# Shaping a nanobody against an iron-sulfur protein

The starting design is a nanobody modelled against an [Fe-S] cluster-containing protein from Campylobacterales, on a patch made mostly of short helices and loops.

Target sequence: MLKEDGFSYCFDPQKCQSCGGKCCTGENGYIWIDEDEMSKLSRYLDLDIANFKSIFTYQVGVRFSLKEKEYNGGFACVFFNEKDLNCGIYEYRPKQCKTFPFWNYFKKNYNELEKECIGVKQL

Starting nanobody: QVQLVESGGGLVQAGGSLRLSCAASGITLRDISAAWYRQDPGKQRALVARIFSFGIIYYDDSVKGRFTISRDNAKNTVHLQMNSLKPEDTAVYYCNAFDPRTQTNYWGQGTQVTVSS

This is the structural model for those sequences.
């Protein structure tokens, strides 16, 4: 069980194996990715940075977000593996995805988090 | 031993079609990236199309709407359907498999595609 200072809940990452990719699917949202993260992920995928940005991202002002794709009548992250129901780039996830579920928003909205992540438990 | 064997190249008139096939052994294409590259004389290989294990497909702008990459997991093959061929599509085409976890590229020997006007 993982804990983070200032949070009233803990997280069991072992539950991700049985989750079916809830954090990668559902309602639309931005998944921010910075230049350093894009550089590392593009090398991991054996793509030059221009092709990586074109295939997997779109620009929002000065920032980049990962694209989404249609899935089960809704949306999923472009990197969601529909065959295995998990993140196709797990070890190379942007910081936003790596820090999930320990976001400041969920300190006061745990009931929303609990619906999206089976691995959390109130302390 | 990993092997990639291309087939389906040849000579075709402009406007015609070809279907390239790549049979893989020693690796499972379902779990990795598979791609077609082309090489013009004196140039580096250039990515034409790629299919990722997580279901995304990339096409170079010059082939969008004309070429279709597909993967047959049961036969462990990847294909490139090439329609509306143009003389500028003439090149040697290579099958590629890339495993991002090991950072290993595998290449076929290439198949010549020649499009006459």
């Amino acid at each position: 069980m993982l804990k983070e200072d200032g949070f009233s809940y803990c997280f069991d990452p072992q539950k991700c194996q049985s989750c079916g990719g809830k954090c990668c699917t559902g309602e639309n949202g931005y998944i921010w990715i910075d230049e350093d993260e894009m550089s590392k992920l593009s090398r991991y995928l054996d793509l030059d940075i221009a092709n990586f940005k074109s295939i997997f991202t779109y620009q929002v002002g000065v920032r980049f977000s990962l694209k989404e794709k249609e899935y089960n009548g809704g949306f999923a992250c472009v990197f969601f593996n529909e065959k295995d129901l998990n993140c196709g780039i797990y070890e190379y996830r942007p910081k936003q995805c790596k820090t999930f579920p320990f976001w400041n928003y969920f300190k006061k909205n745990y009931n929303e988090l609990e619906k999206e992540c089976i691995g959390v438990k109130q302390l | 031993q990993v092997q990639l064997v291309e087939s389906g190249g040849g000579l075709v008139q402009a406007g015609g079609s070809l279907r390239l096939s790549c049979a893989a052994s020693g690796i499972t294409l379902r779990d990795i990236s598979a791609a077609w590259y082309r090489q013009d004389p004196g140039k580096q290989r250039a990515l034409v199309a790629r299919i990722f294990s997580f279901g995304i497909i990339y096409y170079d702008d010059s082939v969008k709407g004309r070429f279709t990459i597909s993967r047959d997991n049961a036969k462990n093959t990847v294909h490139l359907q090439m329609n509306s061929l143009k003389p500028e599509d003439t090149a040697v085409y290579y099958c590629n498999a890339f495993d991002p976890r090991t950072q290993t590229n595998y290449w076929g020997q290439g198949t010549q595609v020649t499009v006459s006007s």

Numbering runs sequentially along each chain and follows no antibody scheme. In CDR2, the binder's Phe52, Phe54, Ile56 and Tyr58 cover a largely hydrophobic surface around target Phe56. In CDR3, Phe98, Pro100 and Gln103 meet target Tyr44 to Asp46, while CDR1 contributes a salt bridge from Arg30 to target Asp84.

Every structure here, and every gain, loss or tie, is a computed estimate rather than a measurement. Each round mutates the parent, meaning the best design so far, and mutations are always in the nanobody.

## The hydrophobic patch and its surroundings

What happens when Arg50 goes to Lys and Phe54 to Tyr? Arg50 only grazes target Asp46 and Leu47. Phe54 nestles among target Leu45, Phe56, Phe79 and Asn81, with a backbone hydrogen bond to target Lys69. Predicted affinity is much lower, and no reliable pose emerges. A hydroxyl may be hard to bury in this pocket, though Lys50 could also contribute.

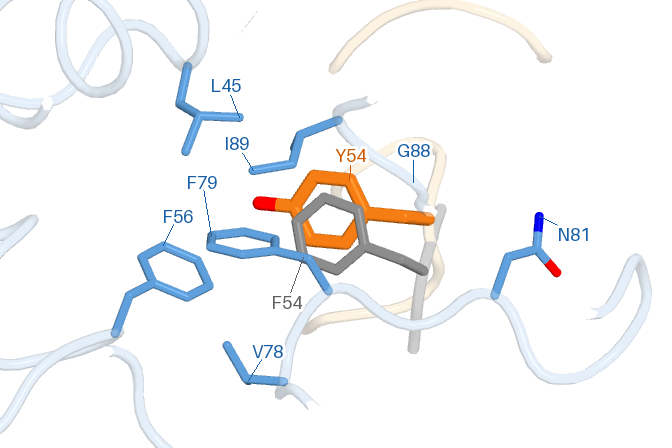
Phe54 to Tyr near target Leu45, Phe56 and Phe79, with the old side chain gray, the new one orange and target residues blue. Throughout, dashed lines are the polar contacts of just the one model drawn; the description keeps to bonds found in a majority of the models.

How do Ser53 to Thr and Phe98 to Trp fare? Ser53 brushes target Asn81, and Phe98 rests on target Leu45 and Asp46. The pair ranks lower. Thr53 remains a marginal contact, while Trp98 keeps the old packing, reaches target Tyr44 and hydrogen-bonds to its backbone. These added contacts do not explain the drop.

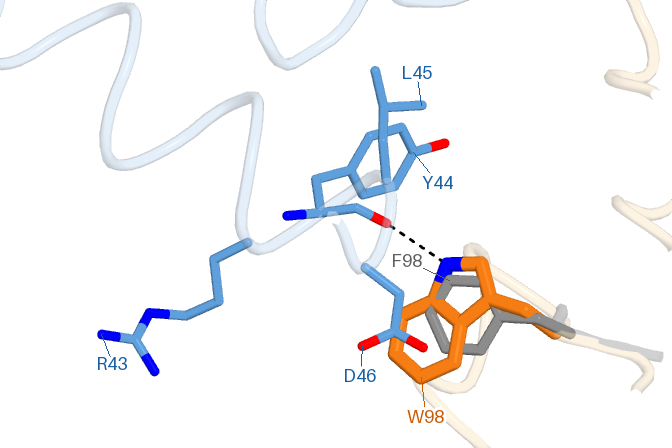
Phe98 to Trp beside target Tyr44, Leu45 and Asp46.

What about Phe54 to Glu with Phe98 to Lys? Both original rings lie against target Leu45. Computed binding goes down sharply, leaving no trustworthy pose. Putting charges against nonpolar surface probably costs both hydration and packing, but the two effects cannot be separated.

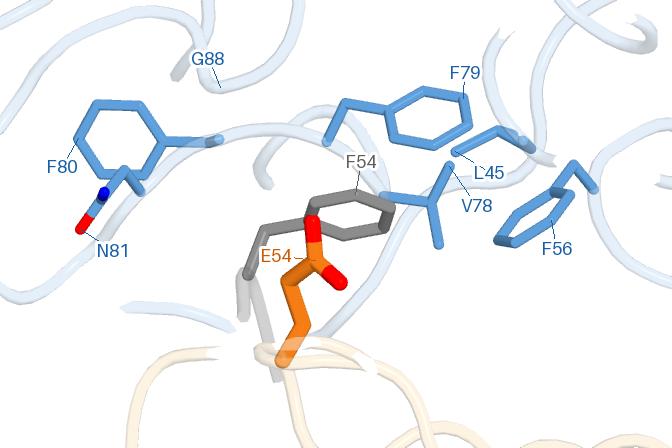
Phe54 to Glu among target Leu45, Phe56, Phe79 and Asn81.

What follows from Arg30 to Ala and Phe54 to Ile? Arg30 pairs with target Asp84, and Phe54 occupies the pocket by target Phe79. The combination is predicted to weaken binding greatly, and its placement is uncertain. Alanine cannot form a salt bridge, and branched isoleucine may be a poor substitute for a flat ring.

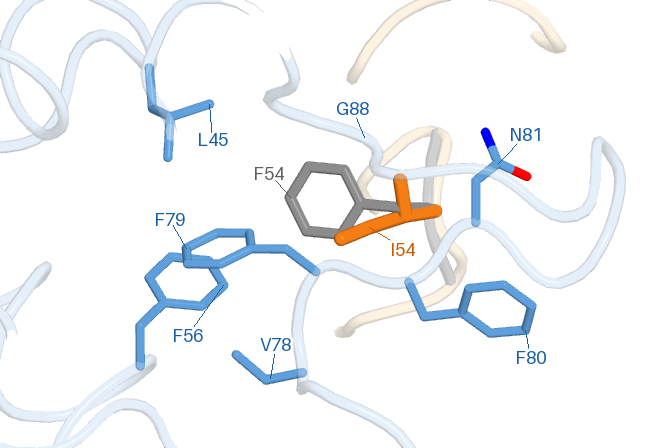
Phe54 to Ile, laid onto the earlier design's pose, near target Leu45, Phe56 and Phe79.

## CDR1 and the loop around target Asp84

What does Arg30 to Ser do by itself? It removes the side chain that pairs with target Asp84. Predicted affinity is about the same, and the parent stays. Ser30 hydrogen-bonds to target Lys83, which also gains a salt bridge with the binder's Asp31. These contacts may compensate, suggesting that the previous round's loss owes more to position 54.

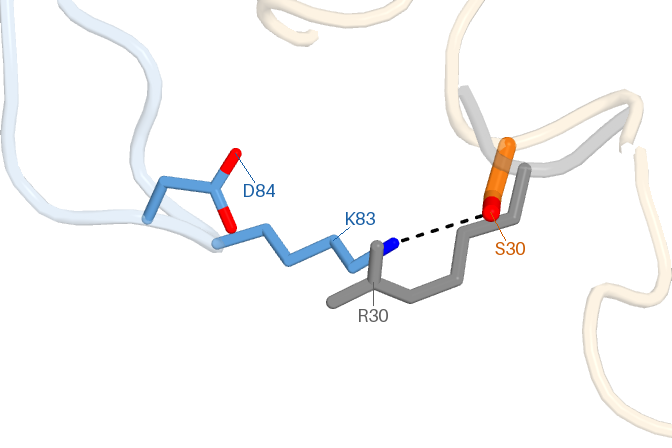
Arg30 to Ser beside target Lys83 and Asp84.

Does Ile32 to Lys make a difference? Ile32 has no lasting contact with the target. Predicted affinity is higher, and Lys32 is carried forward. The lysine makes no steady contact either, so the contacts offer no explanation; an effect on loop shape or overall charge is conceivable.

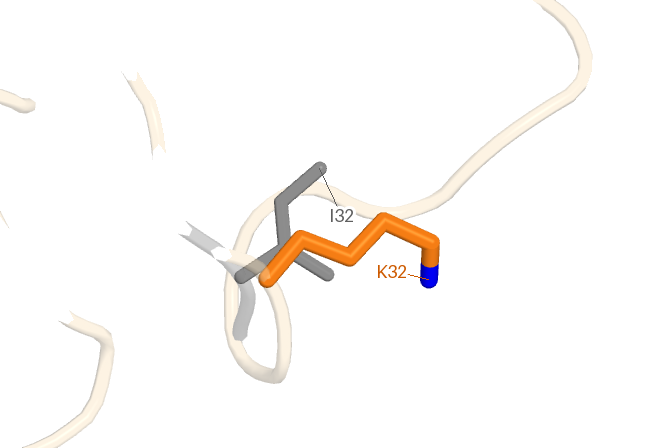
Ile32 to Lys, with no target residue close enough to draw.

Where do Arg30 to Lys and Ser53 to Leu lead? Arg30 holds the salt bridge to target Asp84, and Ser53 lightly touches target Asn81. The variant ranks far lower and has no dependable pose. Since position 30 tolerates serine and lysine keeps the charge, the likelier cause is a bulky leucine disturbing CDR2 next to Phe54.

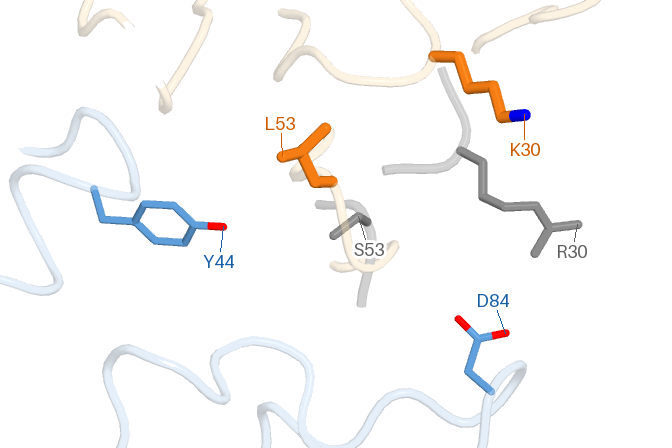
Ser53 to Leu and Arg30 to Lys, with target Tyr44 and Asp84.

## Where CDR2 and CDR3 meet the target

What comes of Ile56 to Val and Asn105 to His? Ile56 leans on target Phe56 and Val78, while Asn105 just reaches target Asp46. Computed binding goes up, and both mutations join the parent. Val56 retains only the contact with target Phe56, and His105 hydrogen-bonds to target Asp46. That bond is a plausible source of the gain, although neither mutation is tested alone.

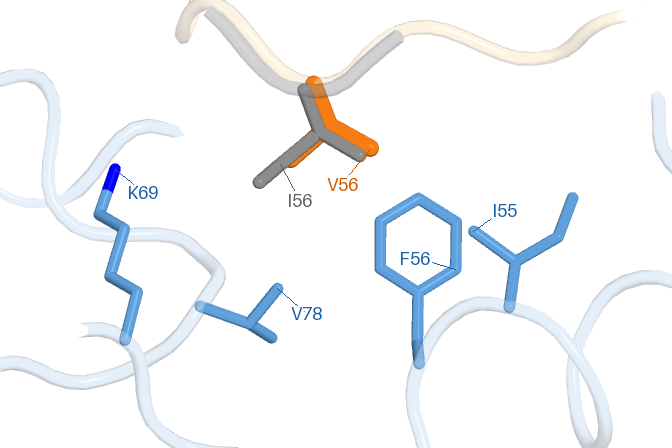
Ile56 to Val near target Ile55, Phe56, Lys69 and Val78.

How does the interface respond to Phe54 to Trp and Gln103 to Glu? In this parent, Phe54's pocket also includes target Gly88, and Gln103 hydrogen-bonds to the backbone of target Arg43 and Tyr44. Predicted affinity is far lower, with no convincing pose. Tryptophan may crowd the pocket, and glutamate lacks the amide hydrogens that glutamine can offer to backbone carbonyls.

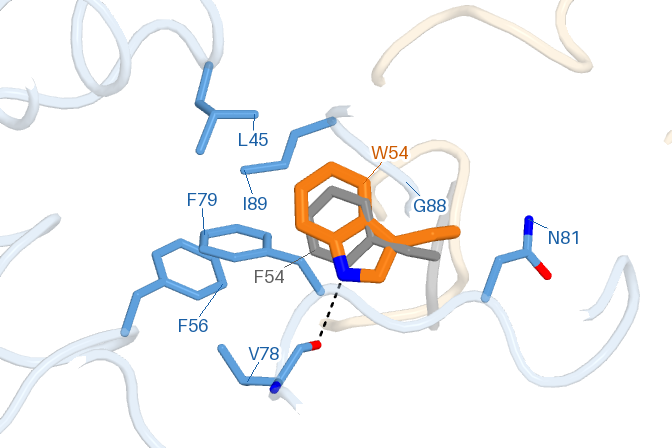
Phe54 to Trp among target Leu45, Phe56, Phe79 and Gly88.

What if Phe54 goes to Ser and Tyr58 to Ser? The first ring fills the pocket, and the second lies on target Ile55. This is predicted to weaken binding severely, and no pose is well supported. Two small polar side chains probably leave too much hydrophobic surface uncovered.

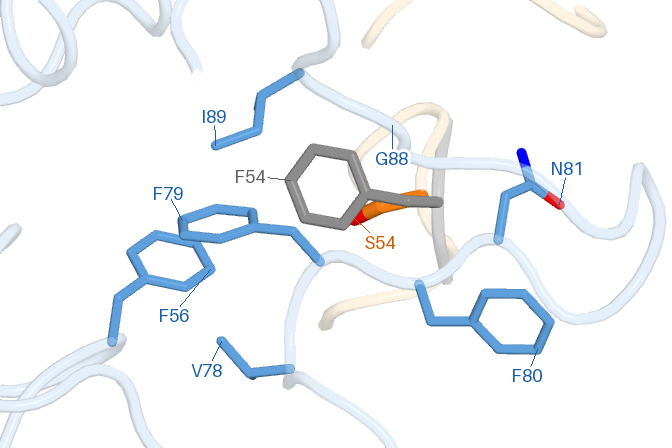
Phe54 to Ser, laid onto the earlier design's pose, near target Phe56, Phe79 and Asn81.

What is the effect of Arg30 to Lys with Phe98 to Asn? Arg30 pairs with target Asp84, and Phe98 covers target Leu45 and Asp46. Computed binding goes down a long way. Lys30 preserves the salt bridge, whereas Asn98 loses target Leu45 and scarcely reaches target Asp46. The missing ring is therefore the more likely cause.

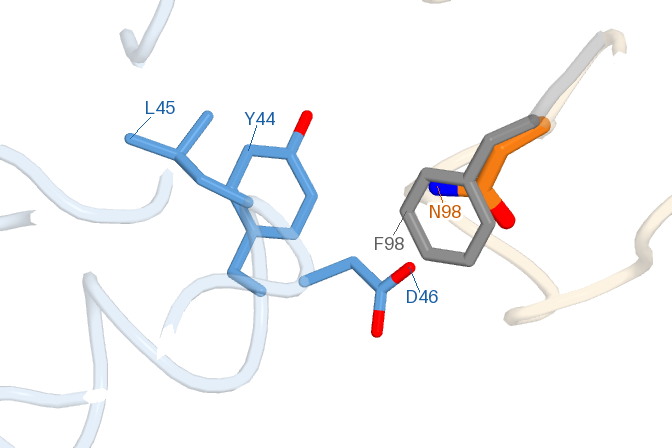
Phe98 to Asn beside target Tyr44, Leu45 and Asp46.

How does Phe54 to Trp behave alongside Tyr58 to Phe? Phe54 sits in its pocket, with Tyr58 against target Ile55. The design ranks lower. Phe58 keeps its contact. Trp54 retains most of the pocket, trades target Gly88 for Ile89 and hydrogen-bonds to the backbone of target Val78, but the binder's Ser53 loses a backbone hydrogen bond to target Asn81.

The larger ring may fit only by shifting the loop. Its ability to sit here also suggests that Glu103 contributed to the steeper loss in the earlier Trp54 round.

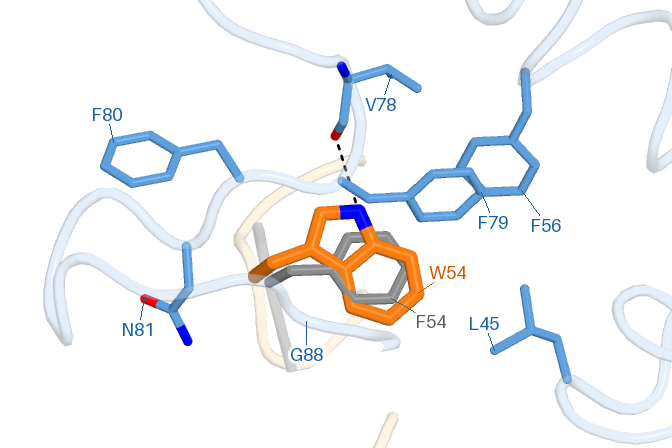
Phe54 to Trp near target Leu45, Phe56, Val78 and Asn81.

## The base of CDR1

What does Ala34 to Leu change? Ala34 makes no steady contact with the target. Computed binding is essentially level, and the mutation is not kept. Leu34 also stays clear of the target, although the binder's Phe98 loses its packing against target Leu45. That contact alone evidently does not decide the ranking.

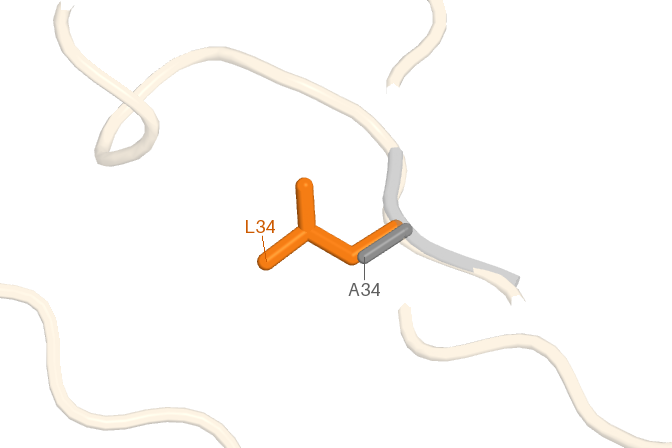
Ala34 to Leu, with no target residue near enough to show.

And what of Ser33 to Ala? This serine likewise has no persistent partner on the target. The variant ranks about the same, so Ser33 remains. Alanine gains no contact, and the hydroxyl appears to matter little.

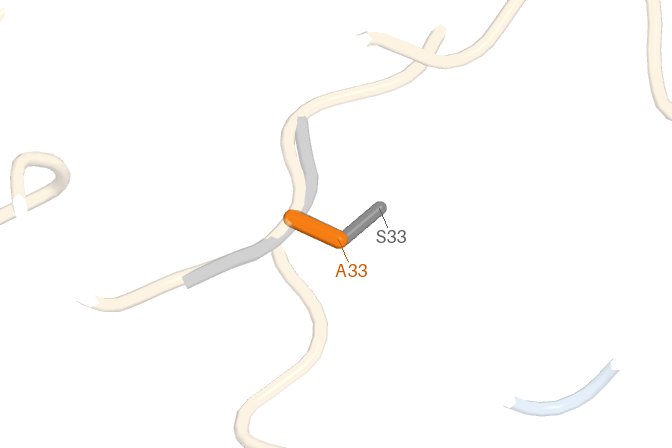
Ser33 to Ala, with no target residue within drawing range.

## The target's helical stretches

What results from Tyr58 to Thr and Thr104 to Ile? Tyr58 rests on target Ile55, while Thr104 has no regular target contact. The pair is predicted to strengthen binding and becomes the parent. Thr58 still packs against target Ile55, so a ring seems unnecessary there, and Ile104 stays out of contact. The contacts do not reveal which mutation helps.

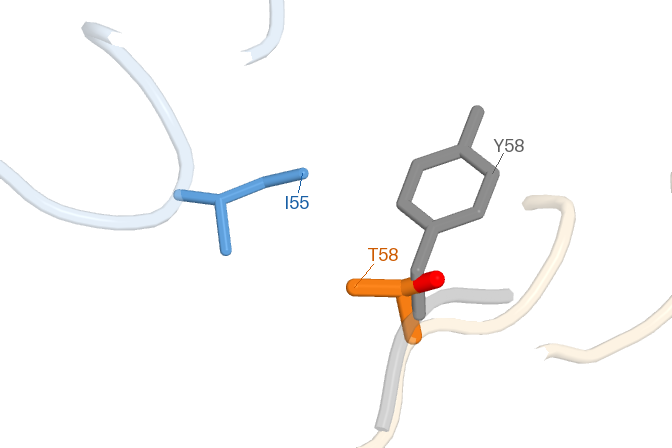
Tyr58 to Thr against target Ile55.

How do Phe52 to Tyr and Phe98 to Leu compare with this parent? Phe52 contacts target Leu45, Leu47 and Phe56, and Phe98 contacts target Leu45 and Asp46. Predicted affinity is lower. Tyr52 hydrogen-bonds to the backbone of target Leu45 but loses target Leu47, and Leu98 keeps only target Asp46. The binder's Arg50 gains a salt bridge to that aspartate, yet the new polar contacts apparently fail to repay the lost packing.

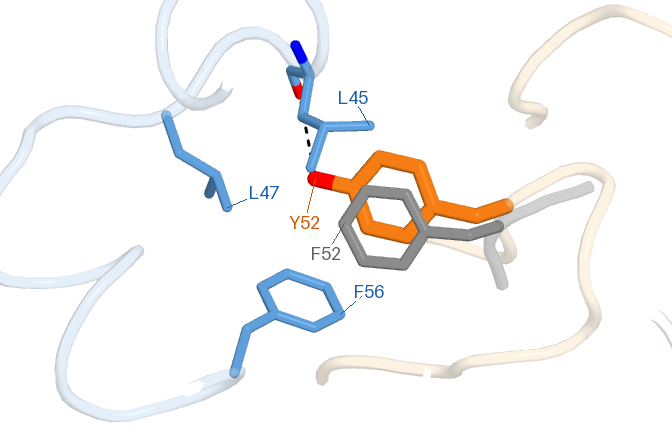
Phe52 to Tyr beside target Leu45, Leu47 and Phe56.

What happens if Arg50 to Ser accompanies Phe98 to Leu? Arg50 skims target Leu45, Asp46 and Leu47, and Phe98 lies on the first two. Computed binding goes down steeply. Ser50 has no steady contact, and Leu98 again packs only against target Asp46. The deeper loss than in the previous round suggests that Arg50 matters more than its light contacts imply, at least when Phe98 is gone.

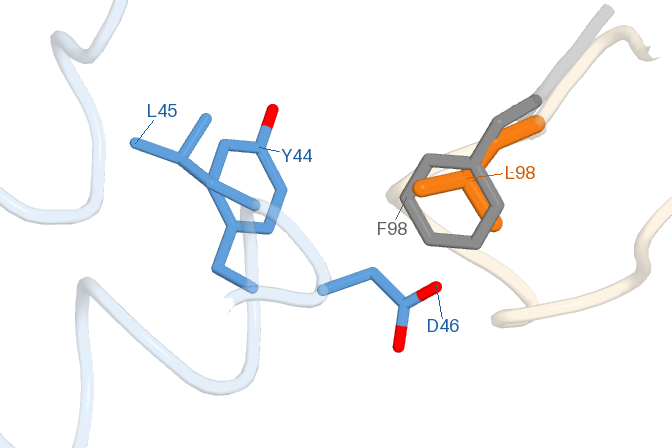
Phe98 to Leu near target Tyr44, Leu45 and Asp46.

## What the target asks of a binder

The best design overall carries Ile32 to Lys, Ile56 to Val, Tyr58 to Thr, Thr104 to Ile and Asn105 to His. Its predicted affinity is much higher than that of the start, and the modelled interface is moderately confident.

Final nanobody: QVQLVESGGGLVQAGGSLRLSCAASGITLRDKSAAWYRQDPGKQRALVARIFSFGVITYDDSVKGRFTISRDNAKNTVHLQMNSLKPEDTAVYYCNAFDPRTQIHYWGQGTQVTVSS

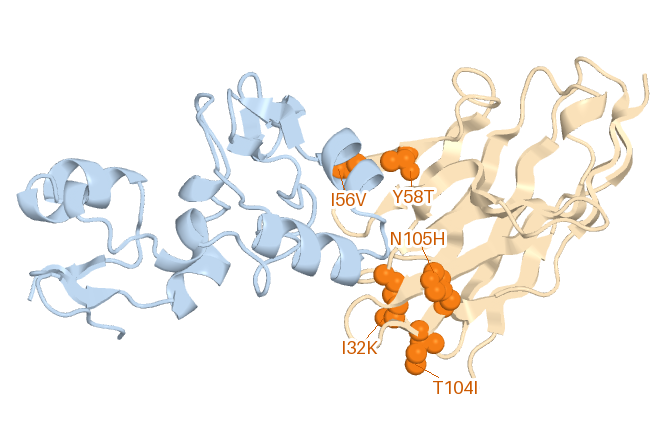
The final complex, with the target pale blue, the binder pale orange and side chains that differ from the start as orange spheres.

The predictions favor a core of binder phenylalanines: Phe54 in the pocket lined by target Leu45, Phe56, Phe79, Asn81 and Gly88, Phe52 across target Leu45, Leu47 and Phe56, and Phe98 over target Leu45 and Asp46. Every variant replacing one of them ranks lower, though each also carries a second mutation. At the edge, compact side chains suffice, with Val56 on target Phe56, Thr58 on target Ile55 and Pro100 on target Tyr44.

Around this core, the predictions favor hydrogen-bonding partners: His105 for target Asp46, Gln103 for the backbone of target Tyr44, and a small Ser53 whose backbone meets target Asn81. Arg30 pairs with target Asp84, but serine does about as well. Lys32 helps without a steady contact, and Arg50 seems worth retaining.

The computed results argue against putting charged, small polar or oversized side chains in the core, adding bulk at position 53 or placing an acid at 103. They also caution against trading snug hydrophobic packing for an extra hydrogen bond.